# Side-chain replacements in a nanobody against the peptidase ImmA

The starting design was a nanobody (VHH) modelled against a largely helical patch of ImmA, a Zn-dependent M78 family peptidase from Pseudoclavibacter.

Target sequence: MYDPYEHAQKLGLKIEEARIRTANALLIPEKNLILVRPKLPAVHRRATIAHEIVHFEKMDVGRAPWQEDRADRIAAKRLILPADVLRAERMYEHPELIARELGVPTKYLHAWRQAA

Starting nanobody: QVQLQESGGGLVQAGDSLRLSCAASGRTSSINDVGWFRQAPGKEREFVAGIIWSVGITHYADFVKGRFTISRDNVKNTVYLQMNSLKPEDTAVYYCAARLRLTSSSVPPNDLYWGQGTQVTVSS

Computed backbone of the complex, before any changes:
Amino acid sequence: MYDPYEHAQKLGLKIEEARIRTANALLIPEKNLILVRPKLPAVHRRATIAHEIVHFEKMDVGRAPWQEDRADRIAAKRLILPADVLRAERMYEHPELIARELGVPTKYLHAWRQAA
Amino acid sequence: QVQLQESGGGLVQAGDSLRLSCAASGRTSSINDVGWFRQAPGKEREFVAGIIWSVGITHYADFVKGRFTISRDNVKNTVYLQMNSLKPEDTAVYYCAARLRLTSSSVPPNDLYWGQGTQVTVSS
Repeated sequence: MYDPYEHAQKLGLKIEEARIRTANALLIPEKNLILVRPKLPAVHRRATIAHEIVHFEKMDVGRAPWQEDRADRIAAKRLILPADVLRAERMYEHPELIARELGVPTKYLHAWRQAA
Repeated sequence: QVQLQESGGGLVQAGDSLRLSCAASGRTSSINDVGWFRQAPGKEREFVAGIIWSVGITHYADFVKGRFTISRDNVKNTVYLQMNSLKPEDTAVYYCAARLRLTSSSVPPNDLYWGQGTQVTVSS
């Protein structure tokens, strides 16, 4: 089971809470640091950290649409197991209910499906 | 300020190995991480491998599939890319790039410090 906090630790990345006006998280790669907005729901916090880890790993400088798409796809593949999707799809038809069952924001279910 | 110089490129045959070097000079104590990128004609520059300077943790693009290894020589301030089982698809100009640590007195660059590149050509 993928844990973004454990992955960040293995990469030498620190995760700290800070007030951020413009986003849910801010990657400061020059400090090996991910800042996360306080009071972010756990589902969103987990996914946003996984997304920022990809930007760090790929040494992304900007946030071009193709870089964001790549980060979403790689994070989705880490966050979502195929067997769990099959189980959730037997329980629900609506994507938002399936994503809730998987413990991810709906956009990551969509990203996972496009990568498969 | 950091300067990077790549070397070790050349013309090889499919299946051969090649070792690229990226020598760092200047304020090398400021380096946070170093990566290798490549750019084939008509394509966008793509990430190949990276190494975090202080701890030596490495990571790779999926297409590498264990064929390439990034490493560092702390004494020489040099990063290597060992490329094994080369394929014609690996033909590209290879660049190293460094990201510097943020100091309390400076605004961080939003860009990487790039070398000039070294050509790798793999014939079939």

All structures and outcomes here are model predictions, untested by experiment. Numbering is sequential along each chain and follows no antibody scheme.

The nanobody's CDR1 and CDR3 met the target around Pro29 and Glu30, with CDR3 also reaching target Val61. CDR2 covered target Leu11 and Phe56, while the binder's framework residues Phe37 and Phe47 lay against target Met59.

## Trial 1: phenylalanine in place of Asn32

In CDR1, binder Asn32 hydrogen-bonded to the target's Pro29 backbone and to the target's own Asn32, and rested against its Glu30. Phenylalanine was predicted to diminish binding. No reliable pose emerged, plausibly because the ring cannot supply the amide's hydrogen bonds.

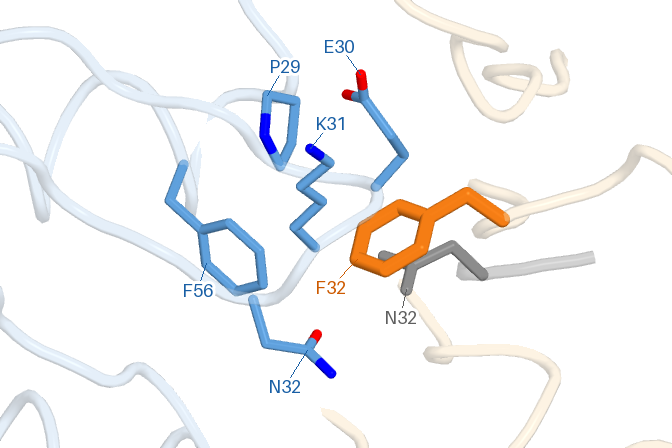
Phenylalanine (orange) in place of binder Asn32 (gray), with target residues including Pro29, Glu30 and Asn32 in blue. Here and below, any dashes link polar atoms that lie close in one sampled model; some don't hold up in repeat predictions, and the text doesn't count them.

## Trial 2: glutamate in place of Asp33

Asp33, also in CDR1, only grazed target Phe56 and Met59. With glutamate, the nanobody was predicted to bind far better and became the best design so far. Glu33 packed against both residues, probably thanks to the reach of its extra methylene. Binder Arg99 also gained hydrogen bonds to the target backbone at Met59 and Asp60.

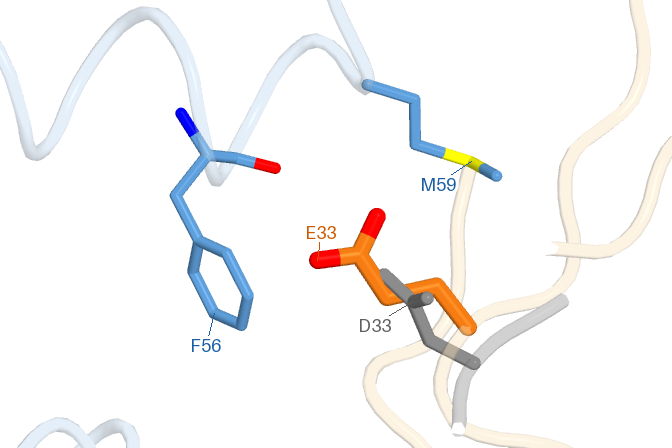
Glutamate in place of Asp33, with target Phe56 and Met59.

## Trial 3: serine in place of Asn32

Binder Asn32 still bonded to target Pro29 and Asn32. Serine made binding much less likely, by the model, and left the pose uncertain. Although polar, it may be too short to bridge those partners.

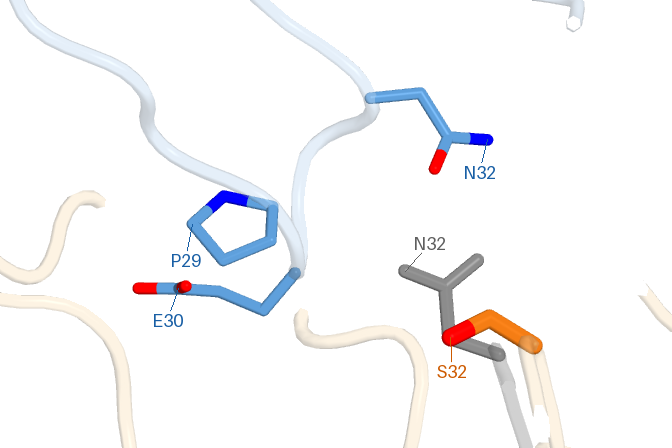
Serine in place of binder Asn32, with target Pro29, Glu30 and Asn32.

## Trial 4: tyrosine in place of Gly35, valine in place of Ile57, tyrosine in place of Asp111

Ile57 in CDR2 leaned on target Leu11, while Gly35 in CDR1 and Asp111 in CDR3 brushed target Met59 and Val61, respectively. The combination was predicted to diminish binding sharply, and no dependable pose resulted. Crowding by the tyrosines or thinner cover of Leu11 could be responsible.

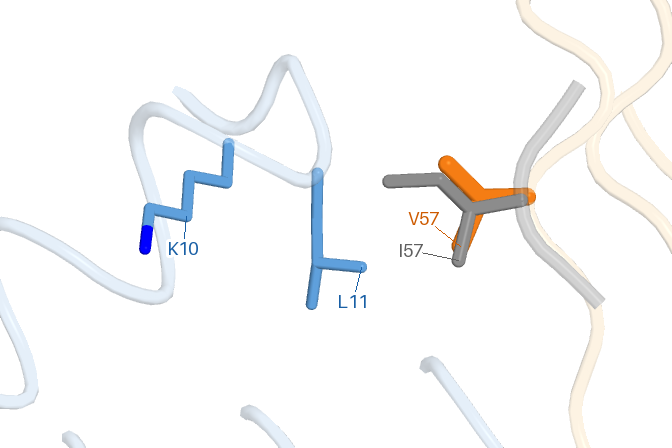
Valine in place of Ile57, overlaid on the earlier pose, with target Lys10 and Leu11.

## Trial 5: lysines in place of Ile57 and Arg99

Ile57 touched target Leu11. Arg99 in CDR3 lay against target Pro29 and Glu30, formed a salt bridge with the latter, and bonded to the Met59 and Asp60 backbone. This variant was predicted to bind far worse and could not be placed confidently. Lysine probably suits a leucine neighbour poorly and lacks arginine's spread of hydrogen-bond donors, though these effects were not separated.

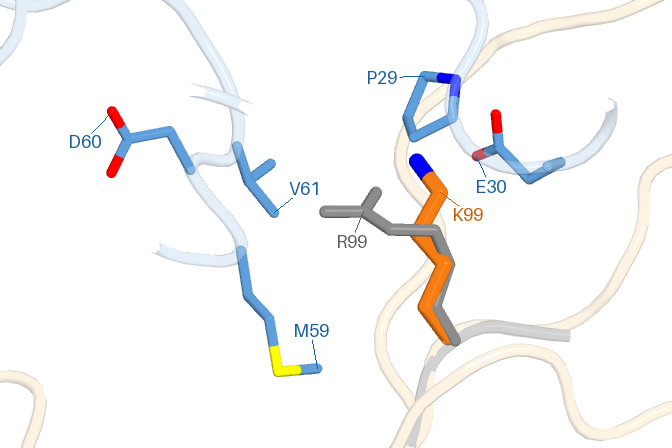
Lysine in place of Arg99, overlaid on the earlier pose, with target Pro29, Glu30, Met59 and Asp60.

## Trial 6: lysine in place of Asn32, arginine in place of Pro109

Binder Asn32 linked target Pro29 and Asn32, whereas Pro109 in CDR3 hardly reached target Glu30. By the model, the pair was much less likely to bind. The pose was unresolved. Losing the amide would fit the earlier trials, but the arginine may have contributed.

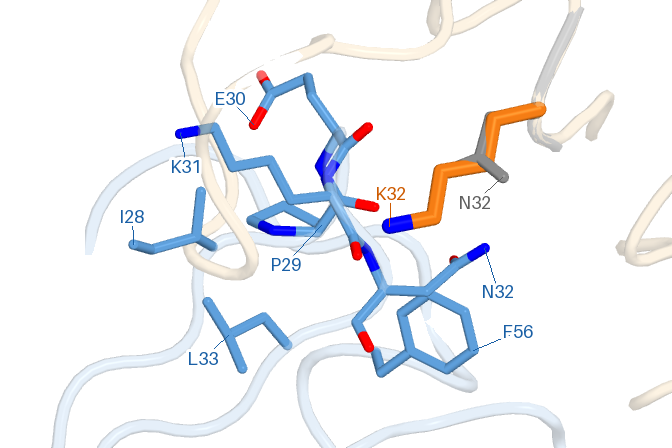
Lysine in place of binder Asn32, overlaid on the earlier pose, with target Pro29, Glu30 and Asn32.

## Trial 7: phenylalanine in place of Leu112

Leu112 in CDR3 sat against target Val61. The replacement was predicted to diminish binding greatly, with no trustworthy pose. Both side chains are hydrophobic, so the ring's size or shape was the likely problem.

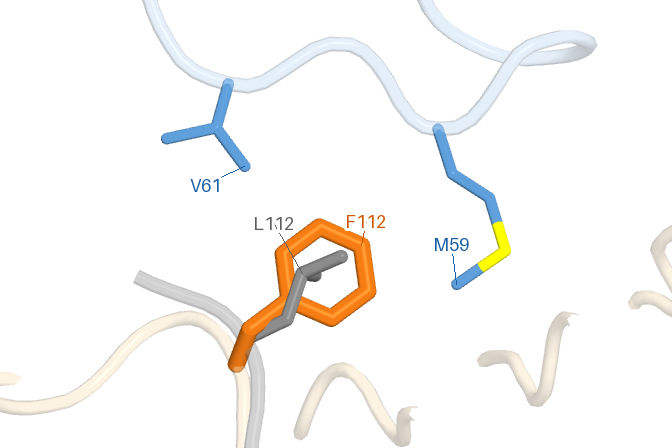
Phenylalanine in place of Leu112, overlaid on the earlier pose, with target Met59 and Val61.

## Trial 8: glutamine in place of Glu33, isoleucine in place of Val55

Glu33 contacted target Phe56 and Met59, and Val55 in CDR2 contacted target Leu11. Together the replacements were predicted to boost binding greatly, and both were carried forward.

Gln33 kept the packing and added a hydrogen bond to the target's Phe56 backbone: an amide can donate to a carbonyl, which a carboxylate cannot. Ile55 stayed on Leu11, perhaps covering it more fully, while binder Arg99 lost its bond to target Met59. Neither replacement was tried alone, so the gain belongs to the pair.

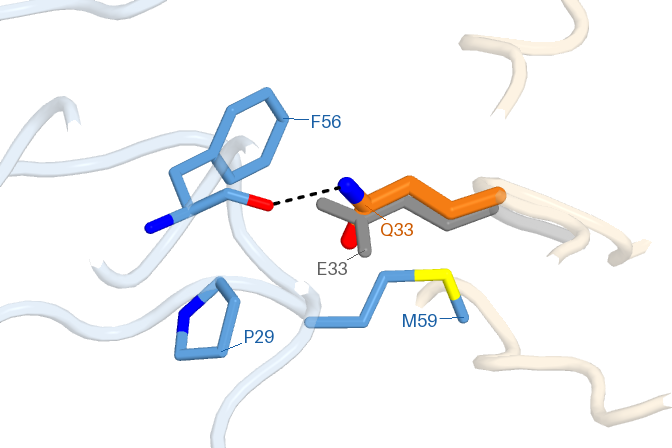
Glutamine in place of Glu33, with target Pro29, Phe56 and Met59.

## Trial 9: threonine in place of Val34, arginine in place of Gly35, alanine in place of Pro109

Val34 and Gly35 in CDR1 skimmed target Met59, as Pro109 did target Glu30. The variant was predicted to bind far worse than the best design so far and had no reliable pose. Arginine may not fit where glycine sat, although any of the replacements could be at fault.

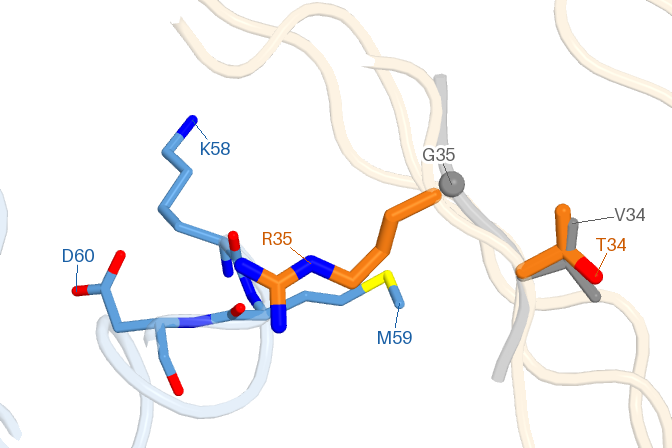
Threonine and arginine in place of Val34 and Gly35, overlaid on the earlier pose, with target Lys58, Met59 and Asp60.

## Trial 10: alanine in place of Gly35, proline in place of Leu102, asparagine in place of Pro109

Leu102 in CDR3 lay against target Glu30, and their backbones were hydrogen-bonded. Gly35 and Pro109 had only glancing contact with target Met59 and Glu30. Binding became far less likely, by the model, and no convincing pose was found. Proline lacks a backbone NH and restricts loop shape, making it a reasonable but unproven suspect.

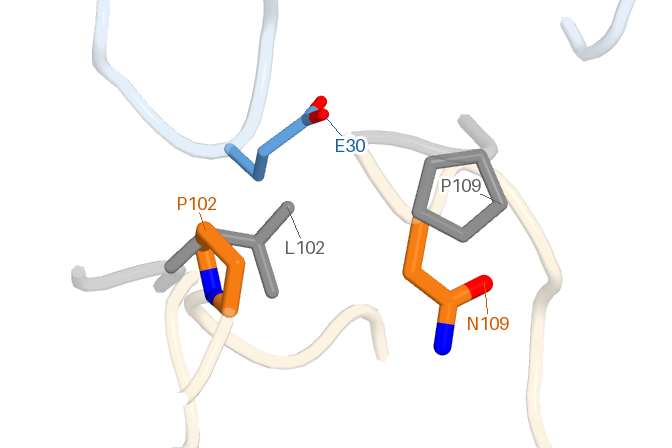
Proline in place of Leu102 and asparagine in place of Pro109, with target Glu30.

## Trial 11: arginine in place of Ala97

Ala97, at the base of CDR3, scarcely met target Met59. Arginine was predicted to diminish binding severely. It nevertheless packed against Met59 and bonded to its backbone, while the backbone of binder Tyr60 lost a hydrogen bond to target Lys58. The added bulk may have shifted the framework, but the contacts do not fully explain so large a drop.

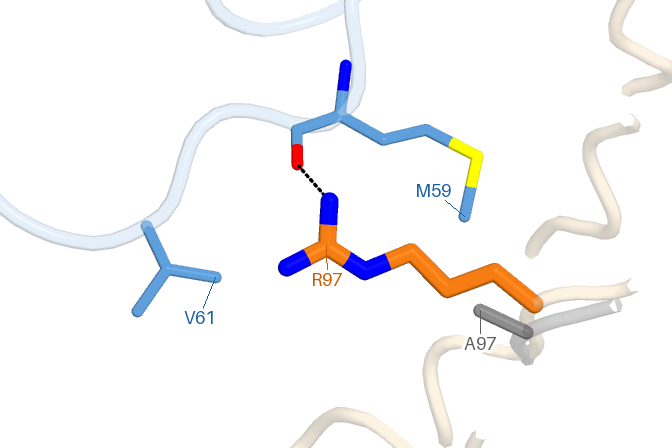
Arginine in place of Ala97, with target Met59 and Val61.

## Trial 12: asparagine in place of Leu100

Leu100 in CDR3 made marginal contact with target Glu30. Predicted binding was essentially unchanged, and leucine stayed. Asparagine touched Glu30 just as lightly, suggesting that this side chain contributed little.

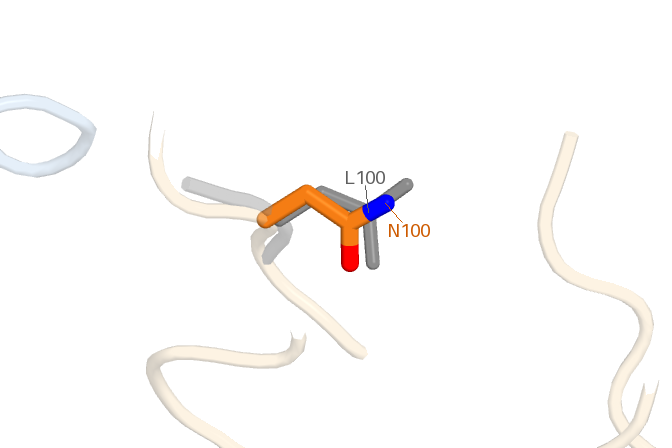
Asparagine in place of Leu100, with no target residue near enough to draw.

## Trial 13: alanine in place of Pro108

Pro108 in CDR3 rested on target Ile28 and Glu30. The alanine variant was predicted to bind about equally well and was not kept. It made no persistent target contact at this position, so the proline's packing was apparently dispensable.

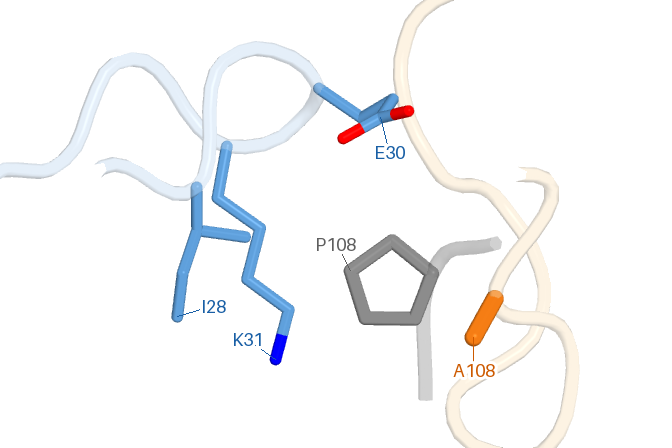
Alanine in place of Pro108, with target Ile28, Glu30 and Lys31.

## Trial 14: serine in place of Arg99, tyrosine in place of Leu112

Arg99 spanned target Pro29, Glu30 and Met59 and bonded to the Asp60 backbone, while Leu112 met target Val61. The model rated this variant much less likely to bind. Ser99 had no lasting contact, whereas Tyr112 packed against Met59 and Val61 and bonded to the Met59 backbone. Losing arginine's reach probably hurt, and given trial 7, the aromatic ring may have too.

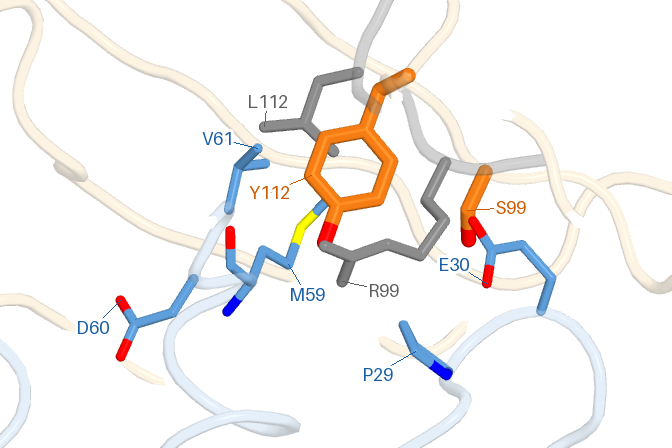
Serine in place of Arg99 and tyrosine in place of Leu112, with target Glu30, Met59, Asp60 and Val61.

## Trial 15: glutamine in place of Asn32, arginine in place of Gly35, phenylalanine in place of Leu112

Binder Asn32 bonded to target Pro29 and Asn32, Gly35 grazed target Met59, and Leu112 covered target Val61. These replacements were predicted to diminish binding steeply, leaving the pose in doubt. Phe112 had already fared badly alone, so little can be concluded about the others.

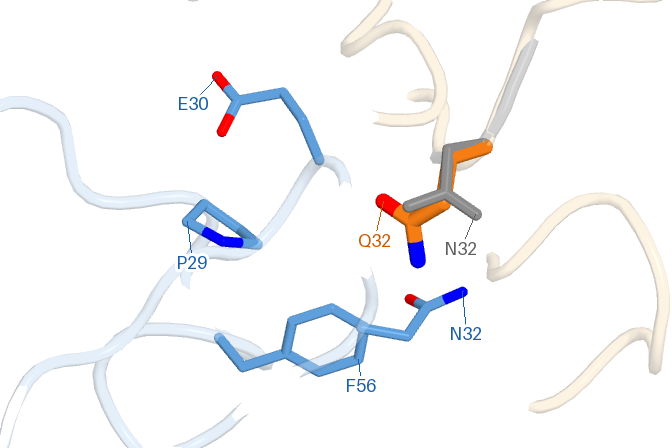
Glutamine in place of binder Asn32, overlaid on the earlier pose, with target Pro29, Glu30 and Asn32.

## Trial 16: methionine in place of Val34, glycine in place of Ser104, tyrosine in place of Pro109

Val34 in CDR1 and Ser104 and Pro109 in CDR3 lightly touched target Met59, Lys31 and Glu30, respectively. The variant was predicted to bind better, and all three replacements were kept.

Tyr109 hydrogen-bonded through its backbone to Glu30, Met34 still only brushed Met59, and Gly104 had no stable contact. Binder Phe37 and Leu112 picked up packing against Met59. Removing proline frees a backbone NH, which may have helped, although other replacements of Pro109 appeared in losing combinations and none was isolated.

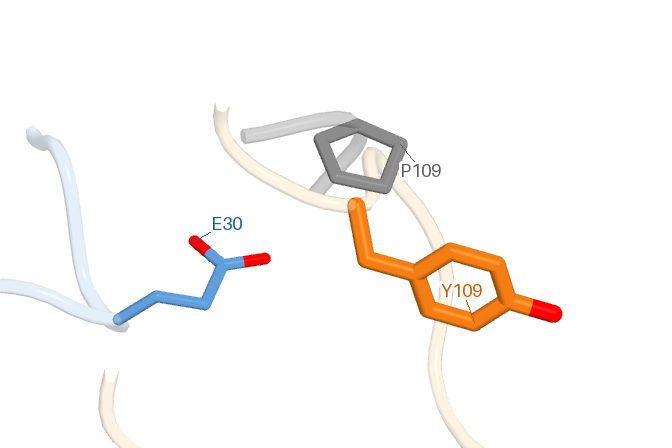
Tyrosine in place of Pro109, with target Glu30.

## The resulting design and what the target favored

The trial 16 design was the best overall, with a confidently modelled interface, and was predicted to bind far better than the start. It carried Gln33, Met34, Ile55, Gly104 and Tyr109.

Final nanobody: QVQLQESGGGLVQAGDSLRLSCAASGRTSSINQMGWFRQAPGKEREFVAGIIWSIGITHYADFVKGRFTISRDNVKNTVYLQMNSLKPEDTAVYYCAARLRLTGSSVPYNDLYWGQGTQVTVSS

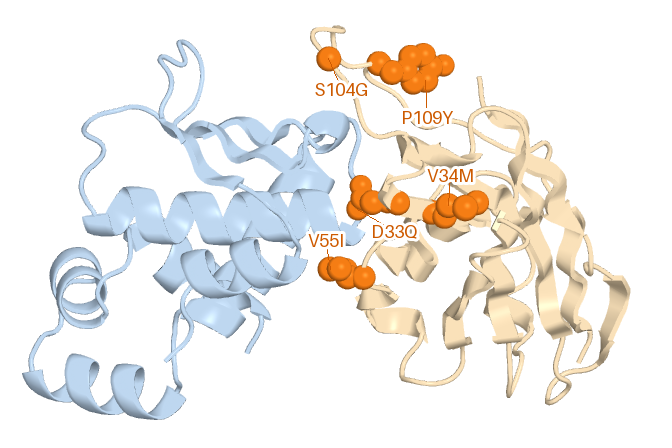
The final complex, with the target pale blue, the binder pale orange and side chains that differ from the start as orange spheres.

In CDR1, the predictions favored amides able to reach the target's backbone: asparagine at 32 for Pro29, and glutamine at 33 for Phe56. They favored hydrophobic cover of target Leu11 by isoleucines 52, 55 and 57, and of target Met59 by binder Phe37, Phe47 and Leu112, the last also meeting Val61.

In CDR3, they favored the long arginine at 99, stretching from target Pro29 to Asp60, and backbones at 102 and 109 free to bond with target Glu30. Binder His59, Tyr60 and Asp62 added polar links to target Glu57, Lys58 and Arg73, but were never varied. Positions 100 and 108 tolerated the replacements tried.

The predictions argued against phenylalanine or serine at binder position 32, arginine at 97 and an aromatic ring at 112. Replacing Gly35, Ile57 or Arg99, or putting proline at 102, also looked unfavorable, though only combinations supplied that evidence.